# Mutating a nanobody against a Hyphomicrobiales helix-turn-helix protein

The target is a helix-turn-helix protein from Hyphomicrobiales, possibly one domain of a longer chain. The site of interest takes in several helical stretches, nearby loops and the C-terminal tail of the sequence shown.

Target sequence: MGEGVKYLTGTQVADRYHITDVTLWRWLKDDGLCFPQPMRINRRRFFREDELVEWERTRSSVSA

Starting nanobody (VHH): QVQLQESGGGLEQPGGSLRLSCATSGVGFLVLGTGWYRQAPGKQRELVATFRLGLPDEYADFVEGRFTISRDNAKNTVYLQMNGLRPEDTAVYYCHAYFLDLETRRHGDYWGQGTQVTVSS

Predicted structure:
Amino acid sequence: MGEGVKYLTGTQVADRYHITDVTLWRWLKDDGLCFPQPMRINRRRFFREDELVEWERTRSSVSA
Amino acid sequence: QVQLQESGGGLEQPGGSLRLSCATSGVGFLVLGTGWYRQAPGKQRELVATFRLGLPDEYADFVEGRFTISRDNAKNTVYLQMNGLRPEDTAVYYCHAYFLDLETRRHGDYWGQGTQVTVSS
């Protein structure tokens, strides 16, 4: 099994992109961004890092 | 390396219109925002309008509702629609992009070479 999926809090996600928590909240509401939605784990909300990485690749310019 | 290509400047009469374009390209970058700045001879560069990912558009007070920023995400292009042009709008207009480098996780910014807008009577 190895290491499991890495999870990030909202604050850690905001830090990842150098944005505020308010900006992150707006990203979550922006259907056009298709930003990964948090999931509930033990009644708390977390983001999957692998979904964030995939979103980043989808939003970047096409590589050769 | 992010690249910016501005176009759409030119000569126009007072009350006229121009549409500026700023195409961004590059690999491994997440563009977090783009903006338009202008610089008239002998003056400091000043903000005109900004488009930031997931945030409301912002405009300088002197725009007075005459300019509109917009984006075509499919083309990674941001536009500045300039209506009601005045002689004081004469300047070089620069596109600016703020981005995140996805490999290094460092932020950076790039400036275009500028496009001349001239408004005369």
């Amino acid at each position: 099994m190895g290491e499991g999926v890495k999870y990030l809090t909202g604050t850690q996600v905001a830090d990842r992109y150098h944005i505020t928590d308010v900006t992150l909240w707006r990203w979550l509401k922006d259907d056009g961004l298709c930003f990964p939605q948090p999931m509930r784990i033990n009644r708390r909300r977390f983001f999957r890092e692998d979904e964030l990485v995939e979103w980043e690749r989808t939003r970047s310019s096409v590589s050769a | 390396q992010v690249q910016l290509q501005e176009s759409g400047g030119g000569l126009e009469q007072p009350g006229g219109s121009l549409r500026l374009s700023c195409a961004t390209s590059g690999v491994g970058f997440l563009v977090l925002g783009t903006g338009w700045y202008r610089q008239a001879p002998g003056k400091q560069r000043e903000l005109v309008a900004t488009f930031r990912l997931g945030l409301p558009d912002e405009y300088a007070d002197f725009v007075e509702g005459r300019f509109t920023i917009s984006r075509d995400n499919a083309k990674n292009t941001v536009y500045l629609q300039m209506n009601g042009l005045r002689p004081e709008d004469t300047a070089v207009y620069y596109c600016h992009a703020y981005f995140l480098d996805l490999e290094t996780r460092r932020h950076g910014d790039y400036w275009g070479q500028g496009t001349q807008v001239t408004v005369s009577s």

All structures and binding effects here are computed rather than measured, and experiments might tell a different story. Numbering runs sequentially along each chain, without an antibody scheme. Each round mutates the best design so far, initially the starting nanobody, which has no reliable placement on the target.

## Round 1: p.Gly28Glu

The p.Gly28Glu variant shows essentially unchanged predicted binding. With either glycine or glutamate at this CDR1 position, the binder lacks a dependable pose, so there are no contacts to interpret. Gly28 stays.

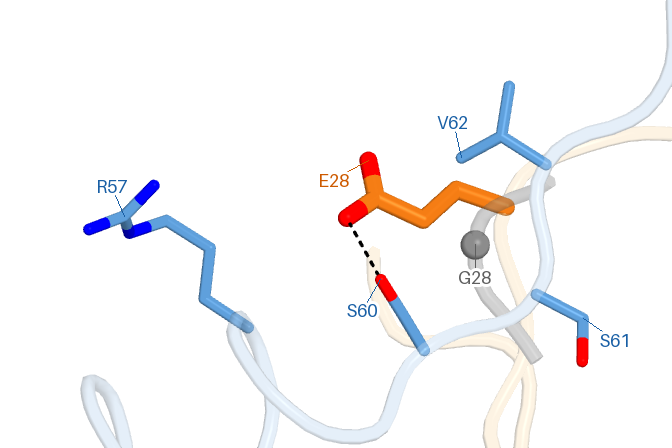
The p.Gly28Glu site with target Arg57, Ser60, Ser61 and Val62; close-ups show the old side chain in gray, the new in orange and target residues in blue. Only one of the repeated predictions is pictured each time, with dashes for its possible hydrogen bonds; the description keeps to bonds found in a majority of the models.

## Round 2: p.His107Phe

With p.His107Phe, modelled binding improves over the starting design. The binder now settles into a pose, with Phe107 in CDR3 lying against target Tyr17 and His18. A less polar ring plausibly suits these aromatic neighbours, and the mutation is carried forward.

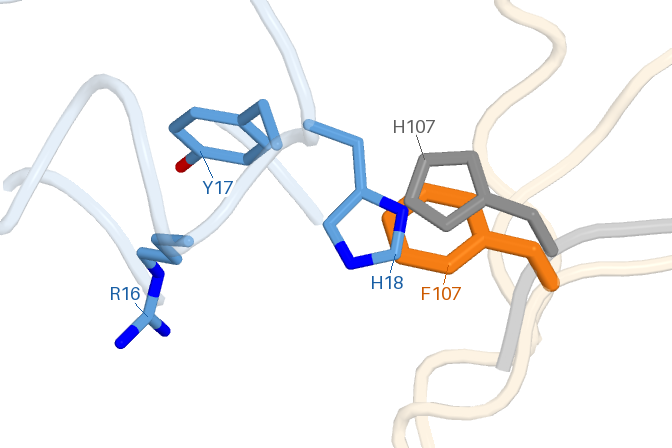
The p.His107Phe site with target Arg16, Tyr17 and His18.

## Round 3: p.Leu32Met

Incorporating p.Leu32Met is expected to boost affinity. In CDR1, Leu32 contacts target Trp27, whereas methionine reaches both Trp27 and Tyr17, probably because it is longer and more flexible. Binder Asn76 also gains a hydrogen bond to the backbone of target Ser61. Met32 is kept.

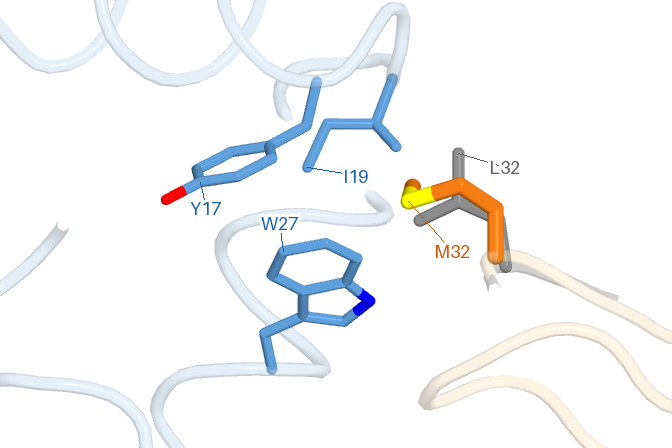
The p.Leu32Met site with target Tyr17, Ile19 and Trp27.

## Round 4: p.Phe107Tyr

Against the best design so far, p.Phe107Tyr is predicted to make a far poorer binder. Phenylalanine rests on target Tyr17 and His18, but with tyrosine no convincing pose emerges. Since histidine also fares worse, this position seems to prefer a ring without polar groups. Phe107 stays.

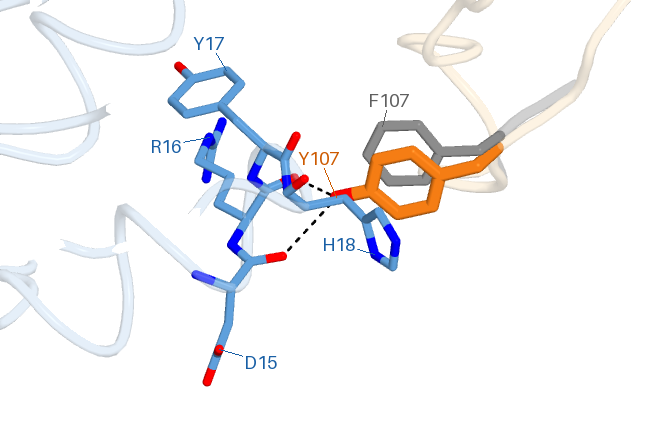
The p.Phe107Tyr site with target Asp15, Arg16, Tyr17 and His18.

## Round 5: p.Leu102Phe

The p.Leu102Phe variant shows much poorer computed binding. Leu102 in CDR3 leans on target Glu56, in the helix preceding the tail, and the variant cannot be placed reliably. A broad, rigid ring may fit badly against that helix, and leucine remains.

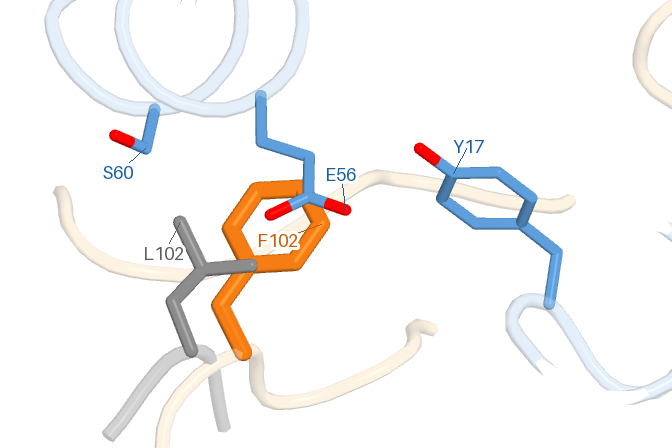
The p.Leu102Phe site with target Tyr17, Glu56 and Ser60.

## Round 6: p.Leu102Ile

With p.Leu102Ile, predicted binding holds about steady. Isoleucine keeps the contact with target Glu56 and adds Arg57 and Ser60, while binder Ser25 meets target Ala64. However, binder Phe29 and Asn76 lose their hydrogen bonds to the backbone of target Ser61. Gains and losses may cancel, and the mutation is not adopted in this round.

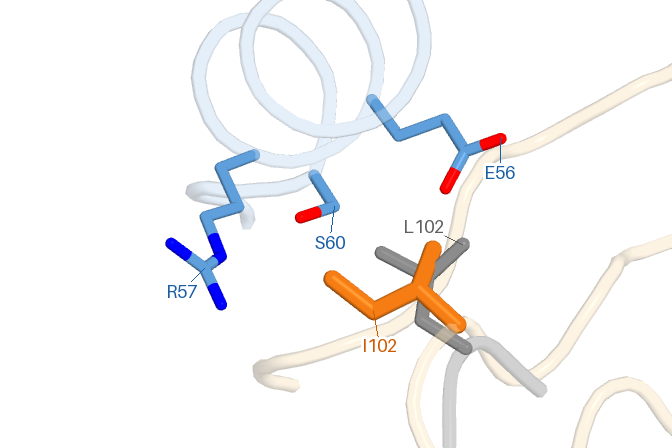
The p.Leu102Ile site with target Glu56, Arg57 and Ser60.

## Round 7: p.Leu102Gly

Incorporating p.Leu102Gly is expected to reduce affinity sharply. The side chain that meets target Glu56 is gone, and the pose becomes uncertain. Glycine may also loosen CDR3. Taken together, the substitutions here suggest a need for a medium-sized aliphatic residue. Leu102 stays.

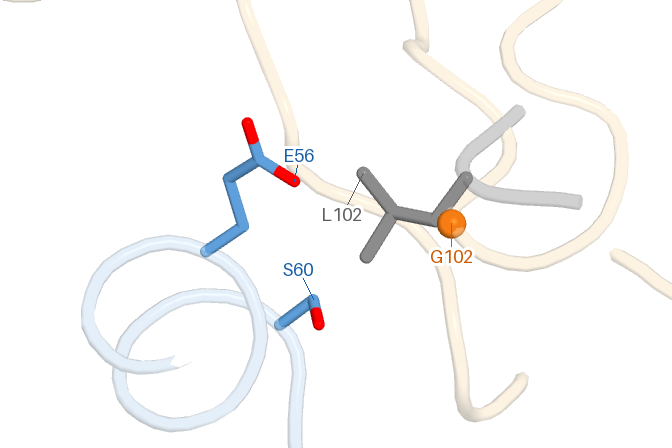
The p.Leu102Gly site with target Glu56 and Ser60.

## Round 8: p.Leu100Ser

Against the best design so far, p.Leu100Ser is predicted to give a poorer binder. Leu100 in CDR3 sits against target Tyr17, whereas serine makes no consistent contact, and binder Asn76 loses its hydrogen bond to target Ser61. Serine is probably too small and polar to cover the tyrosine ring, so leucine is retained.

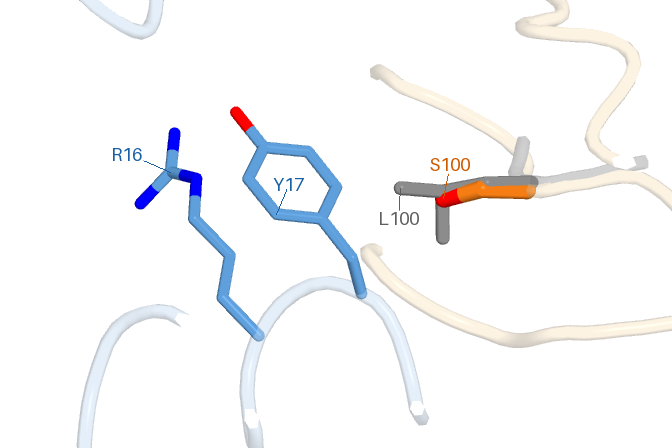
The p.Leu100Ser site with target Arg16 and Tyr17.

## Round 9: p.Phe99Leu

The p.Phe99Leu variant shows better predicted binding. Neither residue at this CDR3 position keeps in contact with the target, so the contacts do not explain the gain. An effect on loop shape is possible. Leu99 is carried forward.

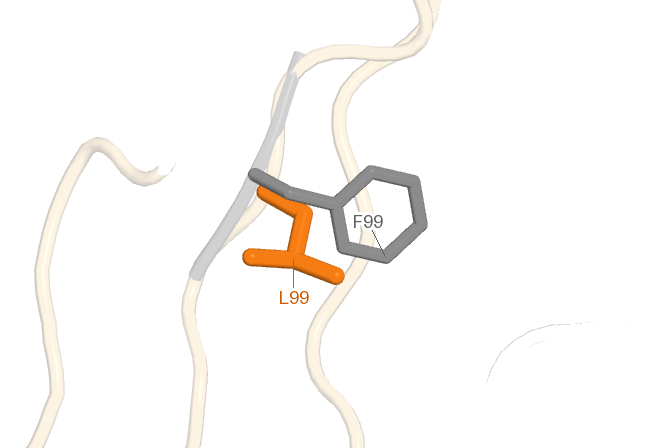
The p.Phe99Leu site, with no target residue near enough to draw.

## Round 10: p.Phe29Leu, p.Glu58Lys and p.Leu102Ile

With p.Phe29Leu, p.Glu58Lys and p.Leu102Ile together, modelled binding improves over the best design so far. Binder position 29 keeps its backbone-to-backbone hydrogen bond with target Ser61, and its backbone gains a further bond to that serine. Position 58 in CDR2 has no lasting target contact before or after. Binder Leu102 by now touches target Glu56 and Ser60, and isoleucine adds Arg57.

All three mutations are kept, but none can be credited individually. The isoleucine alone made little difference in an earlier background.

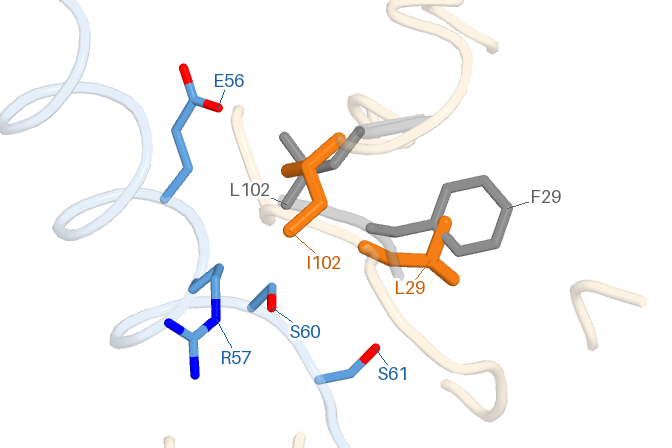
The p.Leu102Ile and p.Phe29Leu sites with target Glu56, Arg57, Ser60 and Ser61.

## Round 11: p.Gly28Gln

Incorporating p.Gly28Gln is expected to reduce affinity greatly. Gly28 hydrogen-bonds through its backbone to target Ser61, while glutamine only grazes Ser60 and Ser61. Binder Gly26 and Leu29 also lose hydrogen bonds to Ser61, and binder Val27 leaves target Val62. A side chain here seems to hinder the close approach of CDR1 to the tail. Gly28 stays.

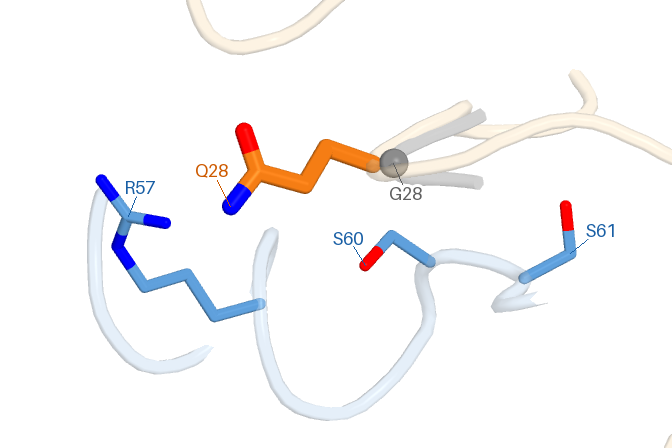
The p.Gly28Gln site with target Arg57, Ser60 and Ser61.

## Round 12: p.Gly26Tyr, p.Leu29Phe and p.Gly54Tyr

Together, p.Gly26Tyr, p.Leu29Phe and p.Gly54Tyr are predicted to make a far poorer binder. The pose changes, and binder positions 26 and 29 give up their hydrogen bonds to target Ser61 without finding stable partners. Gly54 in CDR2 only brushes target Arg26, Trp27 and Asp30; tyrosine instead lies against target Arg16 and Glu56 and hydrogen-bonds to the Arg16 backbone. These new contacts apparently fail to compensate. No single mutation can be blamed, and all three are dropped.

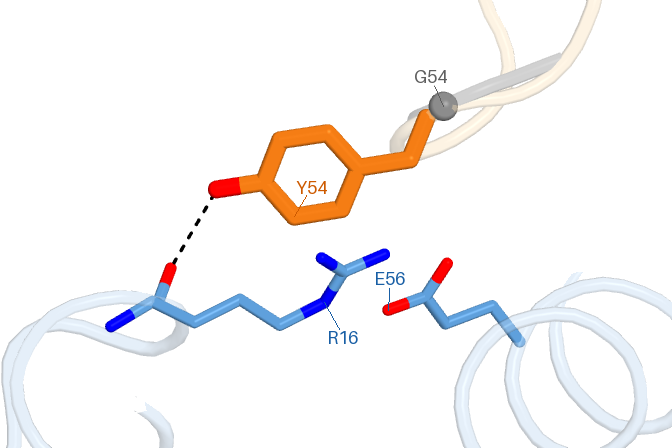
The p.Gly54Tyr site with target Arg16 and Glu56, the old binder superposed on the new pose.

## Round 13: p.Leu53Phe

The p.Leu53Phe variant shows much poorer predicted binding. Leu53 in CDR2 nestles against target Trp27 and Leu33, with a backbone hydrogen bond to Trp27. Phenylalanine preserves all this and adds target Trp55, but binder Val27 loses target Val62. The larger ring may nudge CDR1 along the tail, though the contacts hardly account for so large a drop. Leucine remains.

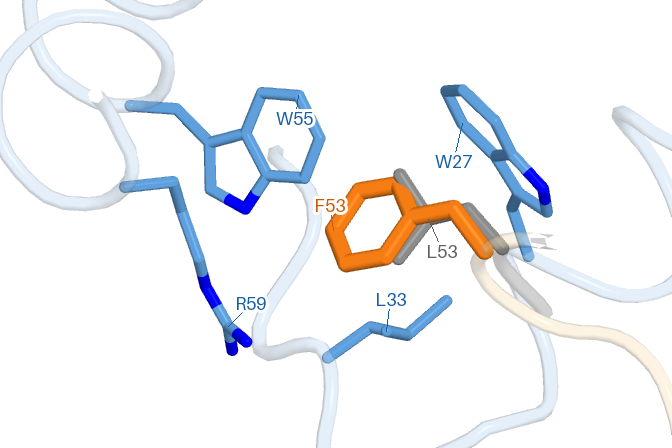
The p.Leu53Phe site with target Trp27, Leu33, Trp55 and Arg59.

## Round 14: p.Gly54Lys

With p.Gly54Lys, computed binding deteriorates severely. Glycine sits at the edge of contact with target Arg26, Trp27 and Asp30, and the lysine variant has no trustworthy pose. Crowding, or repulsion from target Arg26, could outweigh any attraction to Asp30. Gly54 stays.

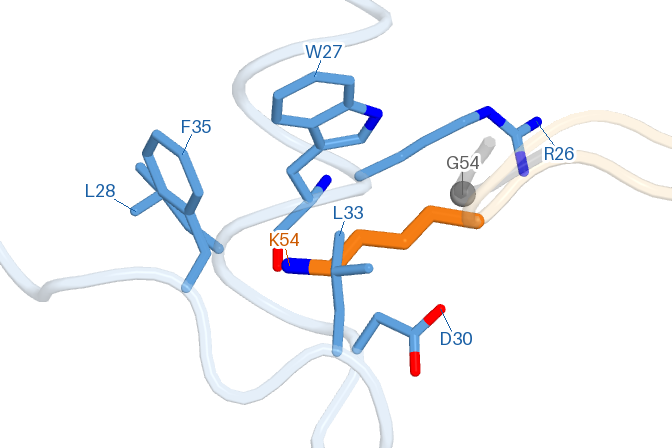
The p.Gly54Lys variant superposed on the earlier pose, with target Arg26, Trp27, Asp30 and Leu33 among the residues drawn.

## Round 15: p.Gly28Glu

Incorporating p.Gly28Glu is now expected to reduce affinity. Glutamate keeps the backbone-to-backbone bond with target Ser61 but loses glycine's other hydrogen bond to it. Binder Gly26 and Val27 lose their hold on target Ser61 and Val62, respectively, and a new salt bridge from binder Glu103 to target Arg57 apparently cannot make up for this. The mutation probably looked neutral in round 1 because there was no settled interface to disturb. Glycine is retained.

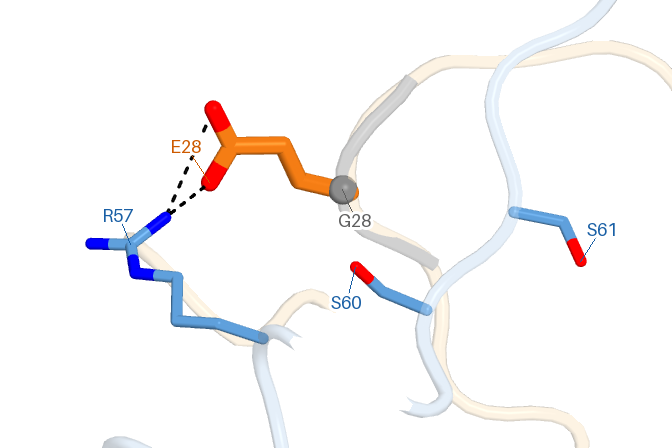
The p.Gly28Glu site with target Arg57, Ser60 and Ser61.

## Round 16: p.Arg105Gln

Against the best design so far, p.Arg105Gln is predicted to give a weaker binder. Arg105 in CDR3 forms a salt bridge with target Glu56 and lies against target Arg16 despite their like charges. Glutamine offers only a hydrogen bond to Glu56. The salt bridge and packing seem worth more than relief from repulsion, so arginine stays.

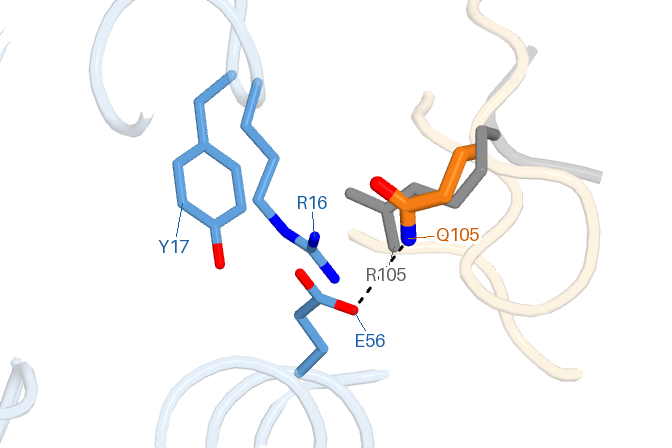
The p.Arg105Gln site with target Arg16, Tyr17 and Glu56.

## Round 17: p.Leu53Pro

The p.Leu53Pro variant shows far poorer modelled binding. It has no reliable pose, whereas leucine contacts target Trp27 and Leu33 and hydrogen-bonds to Trp27 through its backbone. Proline has less reach and constrains the main chain, which could upset both interactions. Leu53 is kept.

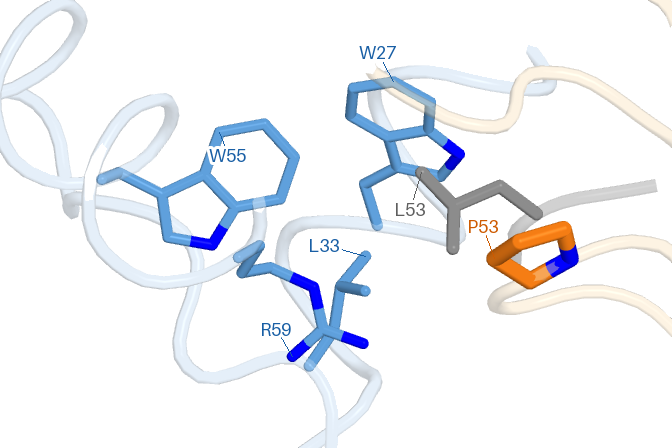
The p.Leu53Pro variant superposed on the earlier pose, with target Trp27, Leu33, Trp55 and Arg59.

## Round 18: p.Leu30Lys

With p.Leu30Lys, predicted binding deteriorates sharply. Leu30 in CDR1 sits among target Tyr17, Trp55 and Arg59, and with lysine the binder can no longer be placed with confidence. Burying a positive charge in a largely aromatic patch beside an arginine is probably costly. Leucine remains.

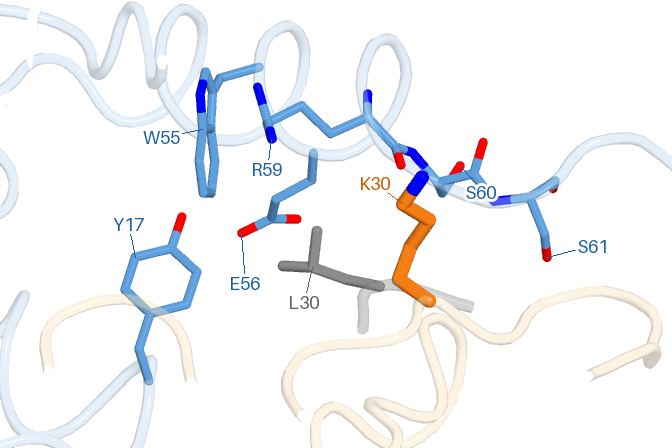
The p.Leu30Lys variant superposed on the earlier pose, with target Tyr17, Trp55, Glu56 and Arg59 among the residues drawn.

## The final design and what the target favors

The best design overall comes from round 10 and carries p.Phe29Leu, p.Leu32Met, p.Glu58Lys, p.Phe99Leu, p.Leu102Ile and p.His107Phe. Its predicted binding is far better than that of the starting nanobody, although confidence in the interface is only moderate.

Final sequence: QVQLQESGGGLEQPGGSLRLSCATSGVGLLVMGTGWYRQAPGKQRELVATFRLGLPDKYADFVEGRFTISRDNAKNTVYLQMNGLRPEDTAVYYCHAYLLDIETRRFGDYWGQGTQVTVSS

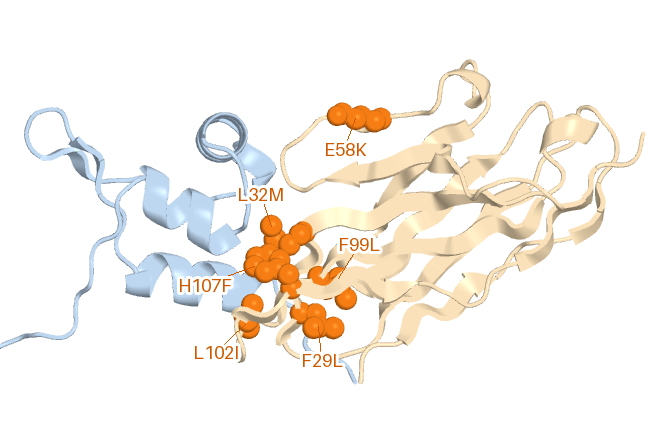
The whole final complex, with the target in pale blue, the binder in pale orange and side chains that differ from the start as orange spheres.

The predictions favor a nonpolar surface around target Tyr17 and Trp27, supplied by binder Leu30, Met32, Leu53, Leu100 and Phe107. Binder Leu55, which is never varied, extends that surface to target Thr23 and Arg26. Shape matters as well as hydrophobicity: methionine is preferred to leucine at binder position 32, and leucine to phenylalanine at 53 and, for unclear reasons, at 99.

Along the target's tail, the models favor a closely fitting CDR1, with glycine at 28, backbone hydrogen bonds from binder Gly26, Gly28 and Leu29 to target Ser61, and binder Val27 against target Val62 through Ala64. Beside target Glu56, they favor leucine or isoleucine at binder position 102 and a salt-bridging arginine at 105.

On the binder, the predictions argue against lysine at 30 or 54, glutamine or glutamate at 28, proline at 53, serine at 100, glycine or phenylalanine at 102, and a polar ring at 107. They also suggest that an added contact is seldom worth loosening the grip of CDR1 on the tail.